Tuning a nanobody against a helix-turn-helix protein

The starting design is a 126-residue nanobody that rests against its target, an HTH cro/C1-type domain-containing protein, mainly through its CDR2 and CDR3 loops. Every structure and outcome here is a computed prediction, untested by experiment.

Target sequence: MIHCKLSSLMGDRKILKLSDVANATGINRNTLTSMYYDRAVRIELPVADKLCKFFNCSMNELFEYSDEENDTESA

Starting nanobody: EVQLVESGGGLVQAGGSLRLFCAASGFTSNDYVDAWLRQAPGKRREWVADINTYGFPFYADSVKDRFTISRDNAKNTVSLQMNSLKPEDTAIYFCARFRPGRILWKDLRDSDIDYWGQGTQVTVSS

Backbone model:
Amino acid sequence: MIHCKLSSLMGDRKILKLSDVANATGINRNTLTSMYYDRAVRIELPVADKLCKFFNCSMNELFEYSDEENDTESA
Amino acid sequence: EVQLVESGGGLVQAGGSLRLFCAASGFTSNDYVDAWLRQAPGKRREWVADINTYGFPFYADSVKDRFTISRDNAKNTVSLQMNSLKPEDTAIYFCARFRPGRILWKDLRDSDIDYWGQGTQVTVSS
């Protein structure tokens, strides 16, 4: 499972408002909201680039691969 | 030739204020993060503040609400306004410049910084 770490980066950098990220980067607010709640199902590469530049992080800090599945079918 | 030169350090009483400046020259691009780091005697160098390529500022917990980083792109300078200074703020302050998106800011090592200033001493007496 791939997890978006936007909420963790905001916490680490002490950013309380998604609007601050949106205003600085020009990324759509709804896009940031779905990333913040780890609900995004797709992401454009320019959005990832802007966030890495905003937070001074690599793709490894923005997204995390996990072996755990969020699926109820495992039997 | 690219250079970063700090100024504005000195001796100040606790509770006082200082403003540091970092003049950047010789750069052909401004796609950099500008940062202030400090090193107290006998301690490791620590990150103090940075301003990203969008102009958004970030601060270490120890200086938040007391220090303000700003950038003047027209003058190619970065400043650090330091208010309510404490003896614990005594250190050599370095300005630094690095490219974003390579490594997490709090994991930066000296080798990850692309350019360094020579440092300016700040001494806060009790």

Residues are numbered sequentially along each chain, not by an antibody scheme. In CDR2, Tyr54, Phe56 and Phe58 gather around the target's Phe54, while Asp50 forms a salt bridge with the target's Arg13. In CDR3, Phe98 and Trp105 lie against the target's Asn56. Each design alters the best nanobody so far, called the baseline.

Q: What does Phe58→Met in CDR2 do?

A: It is predicted to make binding much weaker. The original ring lies against the target's Arg13, Ile15 and Phe54, and with methionine no reliable binding pose emerges. Methionine is hydrophobic too, but a flexible chain probably cannot stand in for a flat ring.

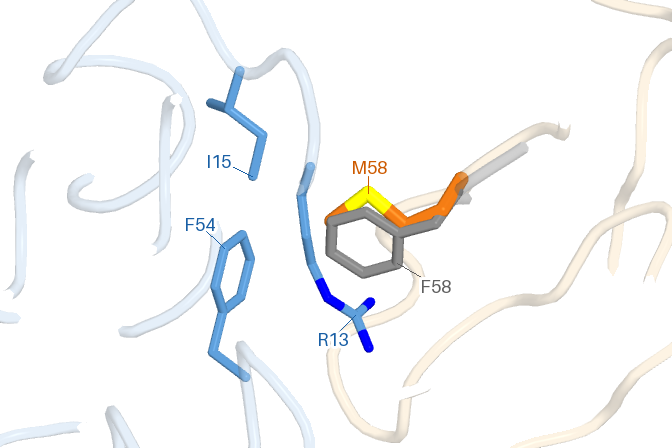
Phe58→Met, with the old side chain in gray, the new one in orange, and target Arg13, Ile15 and Phe54 in blue. Here and below, any dashes link polar atoms that lie close in one sampled model; the description keeps to bonds found in a majority of the models.

Q: What about Val33→Ser in CDR1?

A: This design is predicted to bind more tightly and becomes the baseline. Valine only grazes the target's Asn56, whereas serine hydrogen-bonds to it. A small hydroxyl group seems a better neighbor for this polar loop residue.

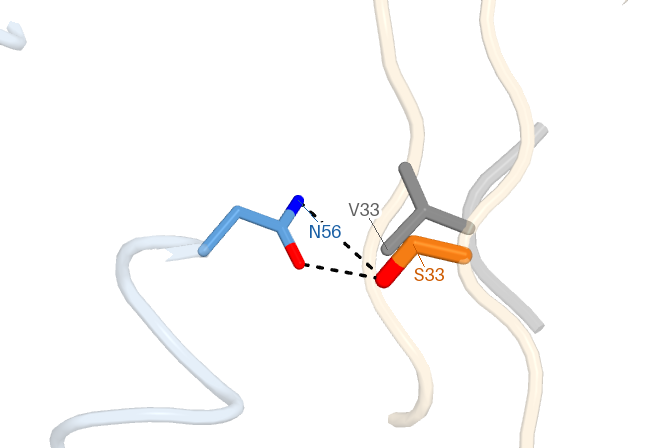
Val33→Ser beside target Asn56.

Q: How does Phe58→Ile fare?

A: It is expected to reduce affinity sharply. The nanobody can no longer be placed with confidence. Branched isoleucine presumably cannot cover the target's Arg13, Ile15 and Phe54 as the ring does.

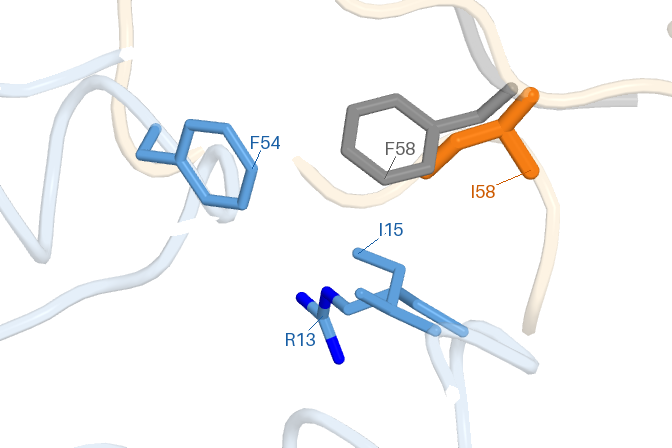
Phe58→Ile with target Arg13, Ile15 and Phe54.

Q: What happens with Tyr54→Phe and Phe58→Gln together?

A: The design is predicted to bind far more weakly. In the baseline, Tyr54 rests on the target's helical residues Ala24, Thr25, Lys50, Lys53 and Phe54. Removing its hydroxyl along with the ring at 58 leaves the pose uncertain. Earlier designs make position 58 the suspect, but the effects cannot be separated.

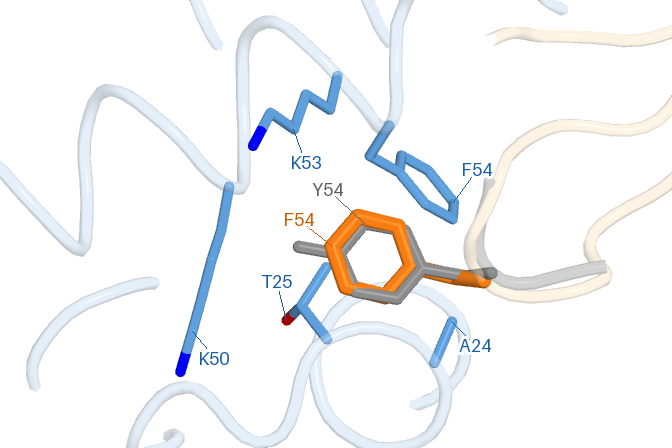
Tyr54→Phe with target Ala24, Thr25, Lys50, Lys53 and Phe54.

Q: And Tyr54→Leu with Phe56→Met?

A: This pair is expected to reduce affinity greatly. The binder's Phe56 normally meets the target's Ile15, Asp20 and Phe54, next to the patch under Tyr54. With both rings gone there is no dependable pose, suggesting that hydrophobicity alone is not enough.

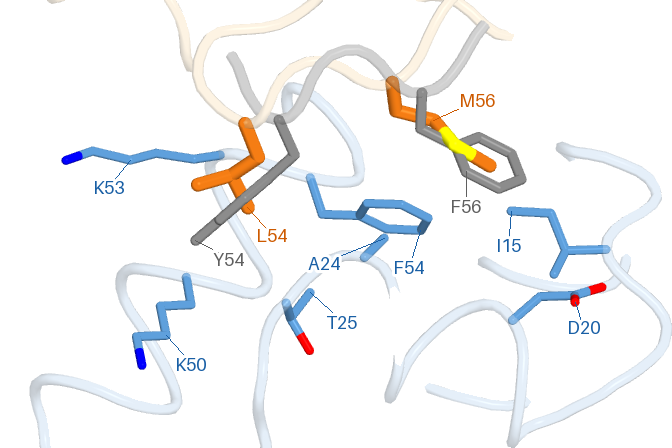
Tyr54→Leu and Phe56→Met with target residues including Ile15, Asp20, Lys53 and Phe54.

Q: What comes of Tyr54→His with Phe58→Asp?

A: Much weaker binding is predicted, and the model finds no convincing arrangement. Histidine is smaller and more polar than tyrosine, and aspartate would put a charge beside the target's nonpolar Ile15 and Phe54. Either could contribute.

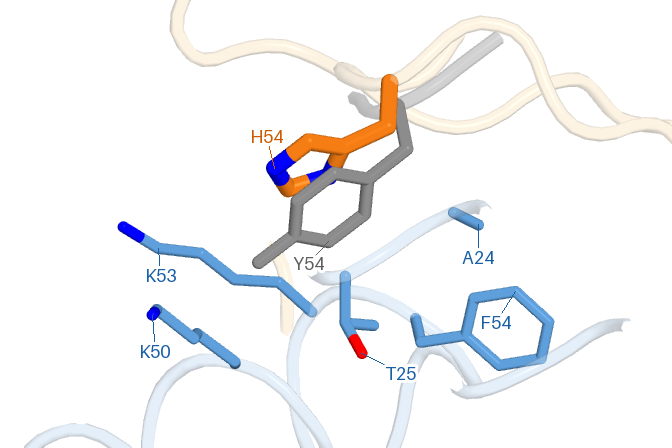
Tyr54→His, laid onto the earlier design's pose, with target Ala24, Thr25, Lys50, Lys53 and Phe54.

Q: In CDR3, what do Phe98→Ile and Leu104→Asn do?

A: Together they are expected to reduce affinity. Phe98 leans on the target's Asn56, and Leu104 on the target's Cys57 and Glu61, but their replacements only brush Asn56 and Glu61, respectively. The binder's Asp50 also loses a hydrogen bond to target Asn56, and Trp105 rearranges its hydrogen bonds. Looser packing is a plausible cause.

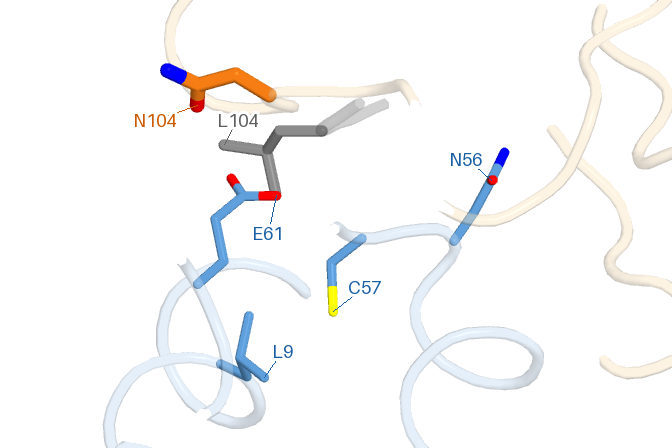
Leu104→Asn with target Leu9, Asn56, Cys57 and Glu61.

Q: What is the effect of Phe58→Arg?

A: The nanobody is predicted to bind much more weakly, with no trustworthy pose. Arginine would bring a positive charge near the target's Arg13. Since uncharged replacements also fare badly, though, losing the ring is the simpler explanation.

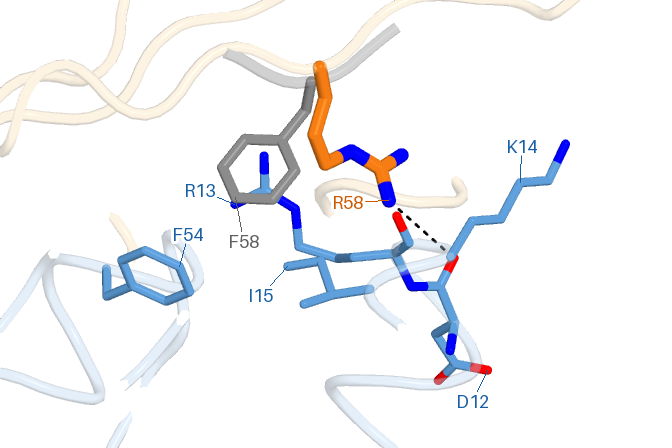
Phe58→Arg with target Asp12, Arg13, Lys14, Ile15 and Phe54.

Q: How about Phe56→Tyr in CDR2?

A: Predicted affinity is about the same, so the baseline stays. Tyrosine keeps the ring against the target's Ile15, Asp20 and Phe54 and adds a hydrogen bond to Asp20. That bond may merely repay the cost of taking both partners away from water.

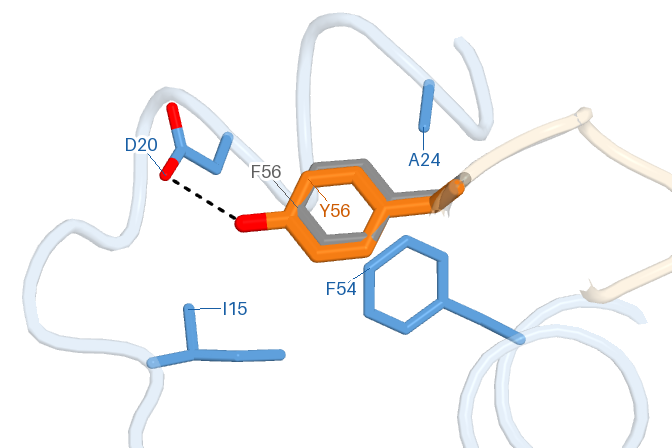
Phe56→Tyr with target Ile15, Asp20, Ala24 and Phe54.

Q: What follows from Thr53→Ile in CDR2 with Ile113→Val in CDR3?

A: The pair is expected to enhance affinity, and both join Ser33 in the baseline. Threonine hardly reaches the target's Lys53, while isoleucine settles against it, probably using the hydrocarbon part of the lysine. Position 113 makes no lasting target contact either way. Elsewhere, Trp105 gains packing on target Asn56, while some contacts lapse, including a salt bridge from framework Asp61 to target Lys14. Neither substitution is tested alone, so the gain belongs to the pair.

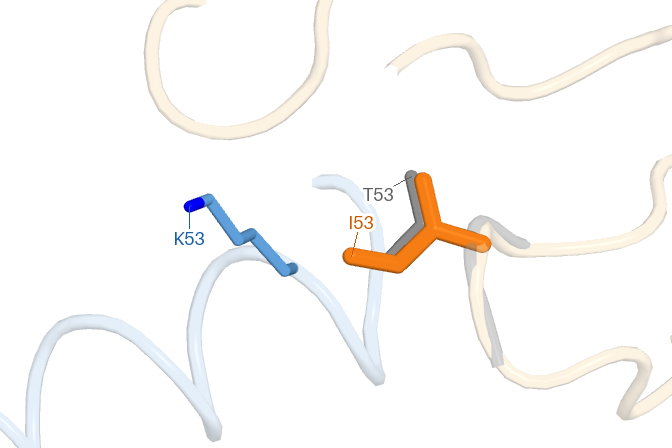
Thr53→Ile beside target Lys53.

Q: What does Lys106→Arg in CDR3 do?

A: It leaves predicted binding essentially unchanged and is not kept. Lys106 pairs with the target's Asp12 in the starting design but has no stable contact in this baseline. Arginine restores the salt bridge, which apparently counts for little.

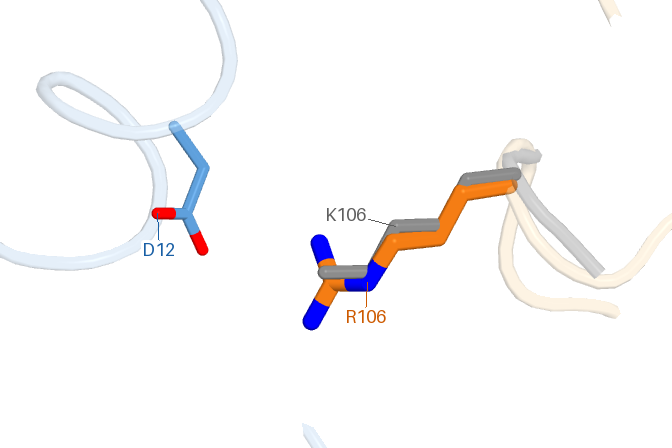
Lys106→Arg beside target Asp12.

Q: How do Phe58→Gln in CDR2 and Pro100→His in CDR3 fare together?

A: This design is predicted to bind far more weakly. Glutamine still meets the target's Arg13 but lets go of Ile15 and Phe54. Histidine gives up proline's contact with target Lys53 and only skims the target's Asn56, Cys57 and Ser58. The binder's Asp50 loses its bonds to target Arg13 and Asn56, and new contacts elsewhere evidently do not compensate.

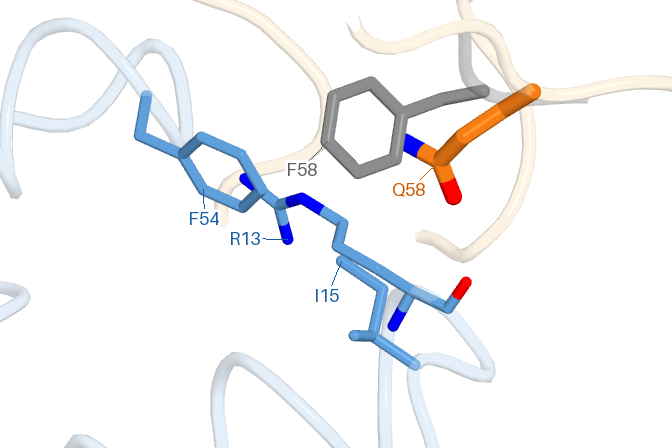
Phe58→Gln with target Arg13, Ile15 and Phe54.

Q: What do Phe98→Ile and Leu104→Asn do on the current baseline?

A: Again they are expected to reduce affinity. Asn104 stays against the target's Glu61 this time, but Ile98 scarcely reaches target Asn56. Trp105 loses its backbone hydrogen bond with that residue and its contact with target Asp12. The weakened hold on Asn56 recurs in both designs and may be the cause.

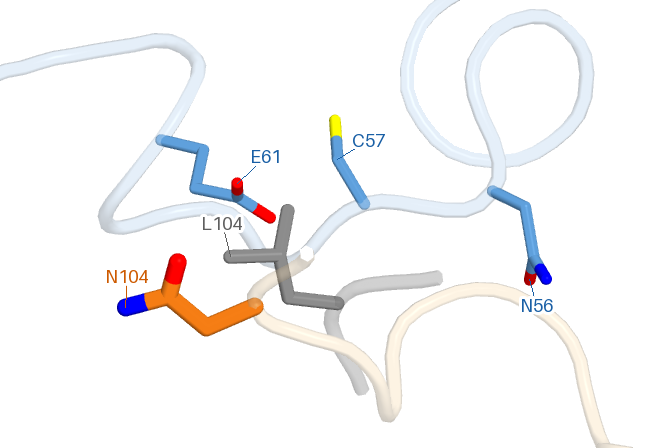
Leu104→Asn with target Asn56, Cys57 and Glu61.

Q: What about Phe56→Leu?

A: The nanobody is predicted to bind more weakly. Leucine still reaches the target's Phe54 but not Ile15 or Asp20, and the binder's Phe58 slips off target Phe54. Since tyrosine is tolerated here, a ring seems necessary to span the patch and perhaps support its neighbor.

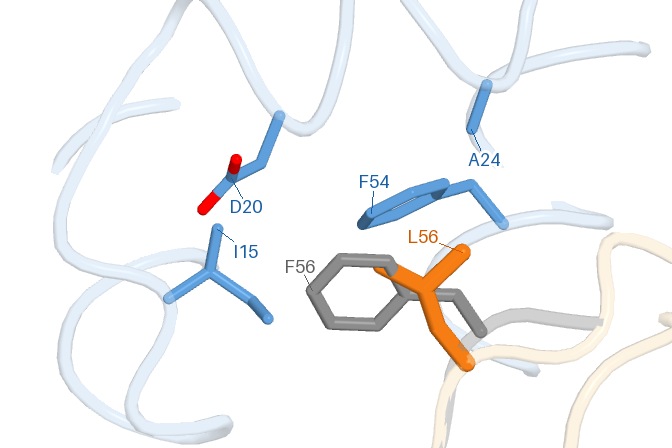
Phe56→Leu with target Ile15, Asp20, Ala24 and Phe54.

Q: What happens with Ile103→Ala in CDR3?

A: Tighter binding is predicted, and alanine enters the baseline. Ile103 shares a backbone hydrogen bond with the target's Cys57, whereas alanine only lightly touches target Asn56, Cys57 and Ser58. The binder's Asp61 regains its salt bridge to target Lys14, but that bridge also appears in poorer designs. The contacts do not clearly explain this gain.

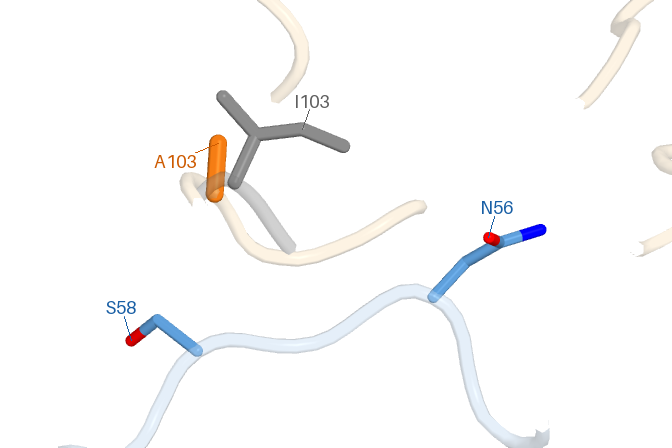
Ile103→Ala with target Asn56 and Ser58.

Q: What comes of Asn52→Gly in CDR2 with Trp105→Phe in CDR3?

A: The combination is expected to reduce affinity greatly. Asn52 rests on the target's Phe54 and hydrogen-bonds to its backbone, and glycine does neither. Phe105 keeps most of tryptophan's contacts but falls short of target Leu9, and the binder's Ile53 comes away from target Lys53. Either substitution could be responsible.

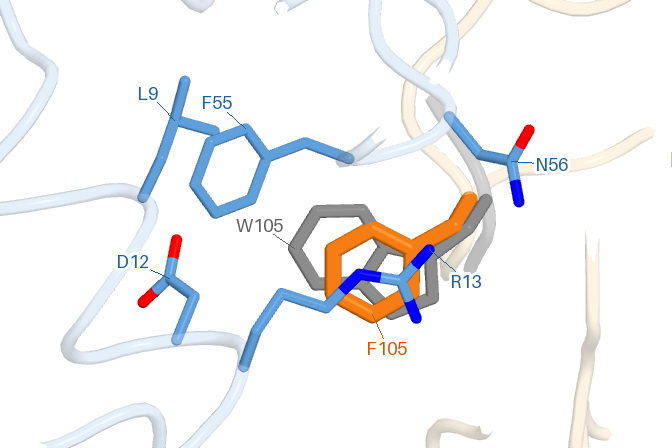
Trp105→Phe with target Leu9, Asp12, Arg13, Phe55 and Asn56.

Q: How does Phe98→Gly fare?

A: This design is predicted to bind much more weakly. The ring's contact with the target's Asn56 disappears, as does the backbone hydrogen bond between Trp105 and that residue. Phe98 may therefore brace CDR3 as well as touch the target.

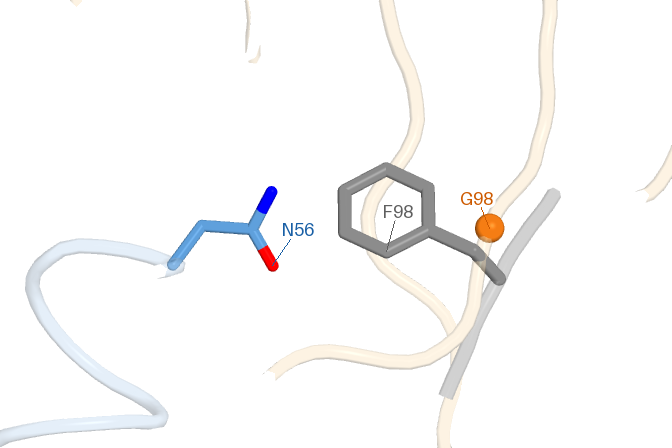
Phe98→Gly beside target Asn56.

The best design overall carries Val33→Ser, Thr53→Ile, Ile103→Ala and Ile113→Val. It has a confidently modelled interface and is predicted to bind much more tightly than the starting nanobody.

Final sequence: EVQLVESGGGLVQAGGSLRLFCAASGFTSNDYSDAWLRQAPGKRREWVADINIYGFPFYADSVKDRFTISRDNAKNTVSLQMNSLKPEDTAIYFCARFRPGRALWKDLRDSDVDYWGQGTQVTVSS

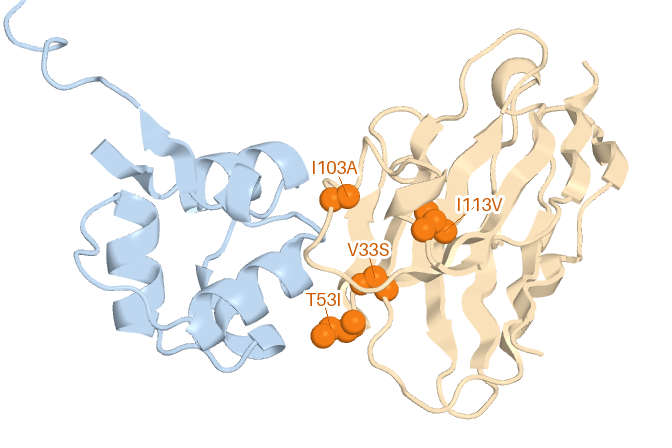
The final complex, with the target in pale blue, the binder in pale orange and the side chains that differ from the start as orange spheres.

The predictions favor aromatic rings at binder positions 54, 56 and 58, surrounding the target's Phe54. Position 58 prefers phenylalanine to every replacement tried, and 56 accepts phenylalanine or tyrosine. The case for Tyr54 is less direct, since it never changes alone. The same caution applies to Asn52, which bonds to the target's backbone, and Ile53, which lies against target Lys53.

Around the target's Asn56, the predictions favor a small hydrogen-bonding residue at binder position 33 and a bulky ring at 98. The binder's Asp50 and Trp105 link this site to target Arg13, and alanine is preferred to isoleucine at 103. The things to avoid are trading interface rings for aliphatic, polar or charged side chains, cutting contact residues down to glycine, and assuming that an extra hydrogen bond or salt bridge will by itself raise predicted affinity.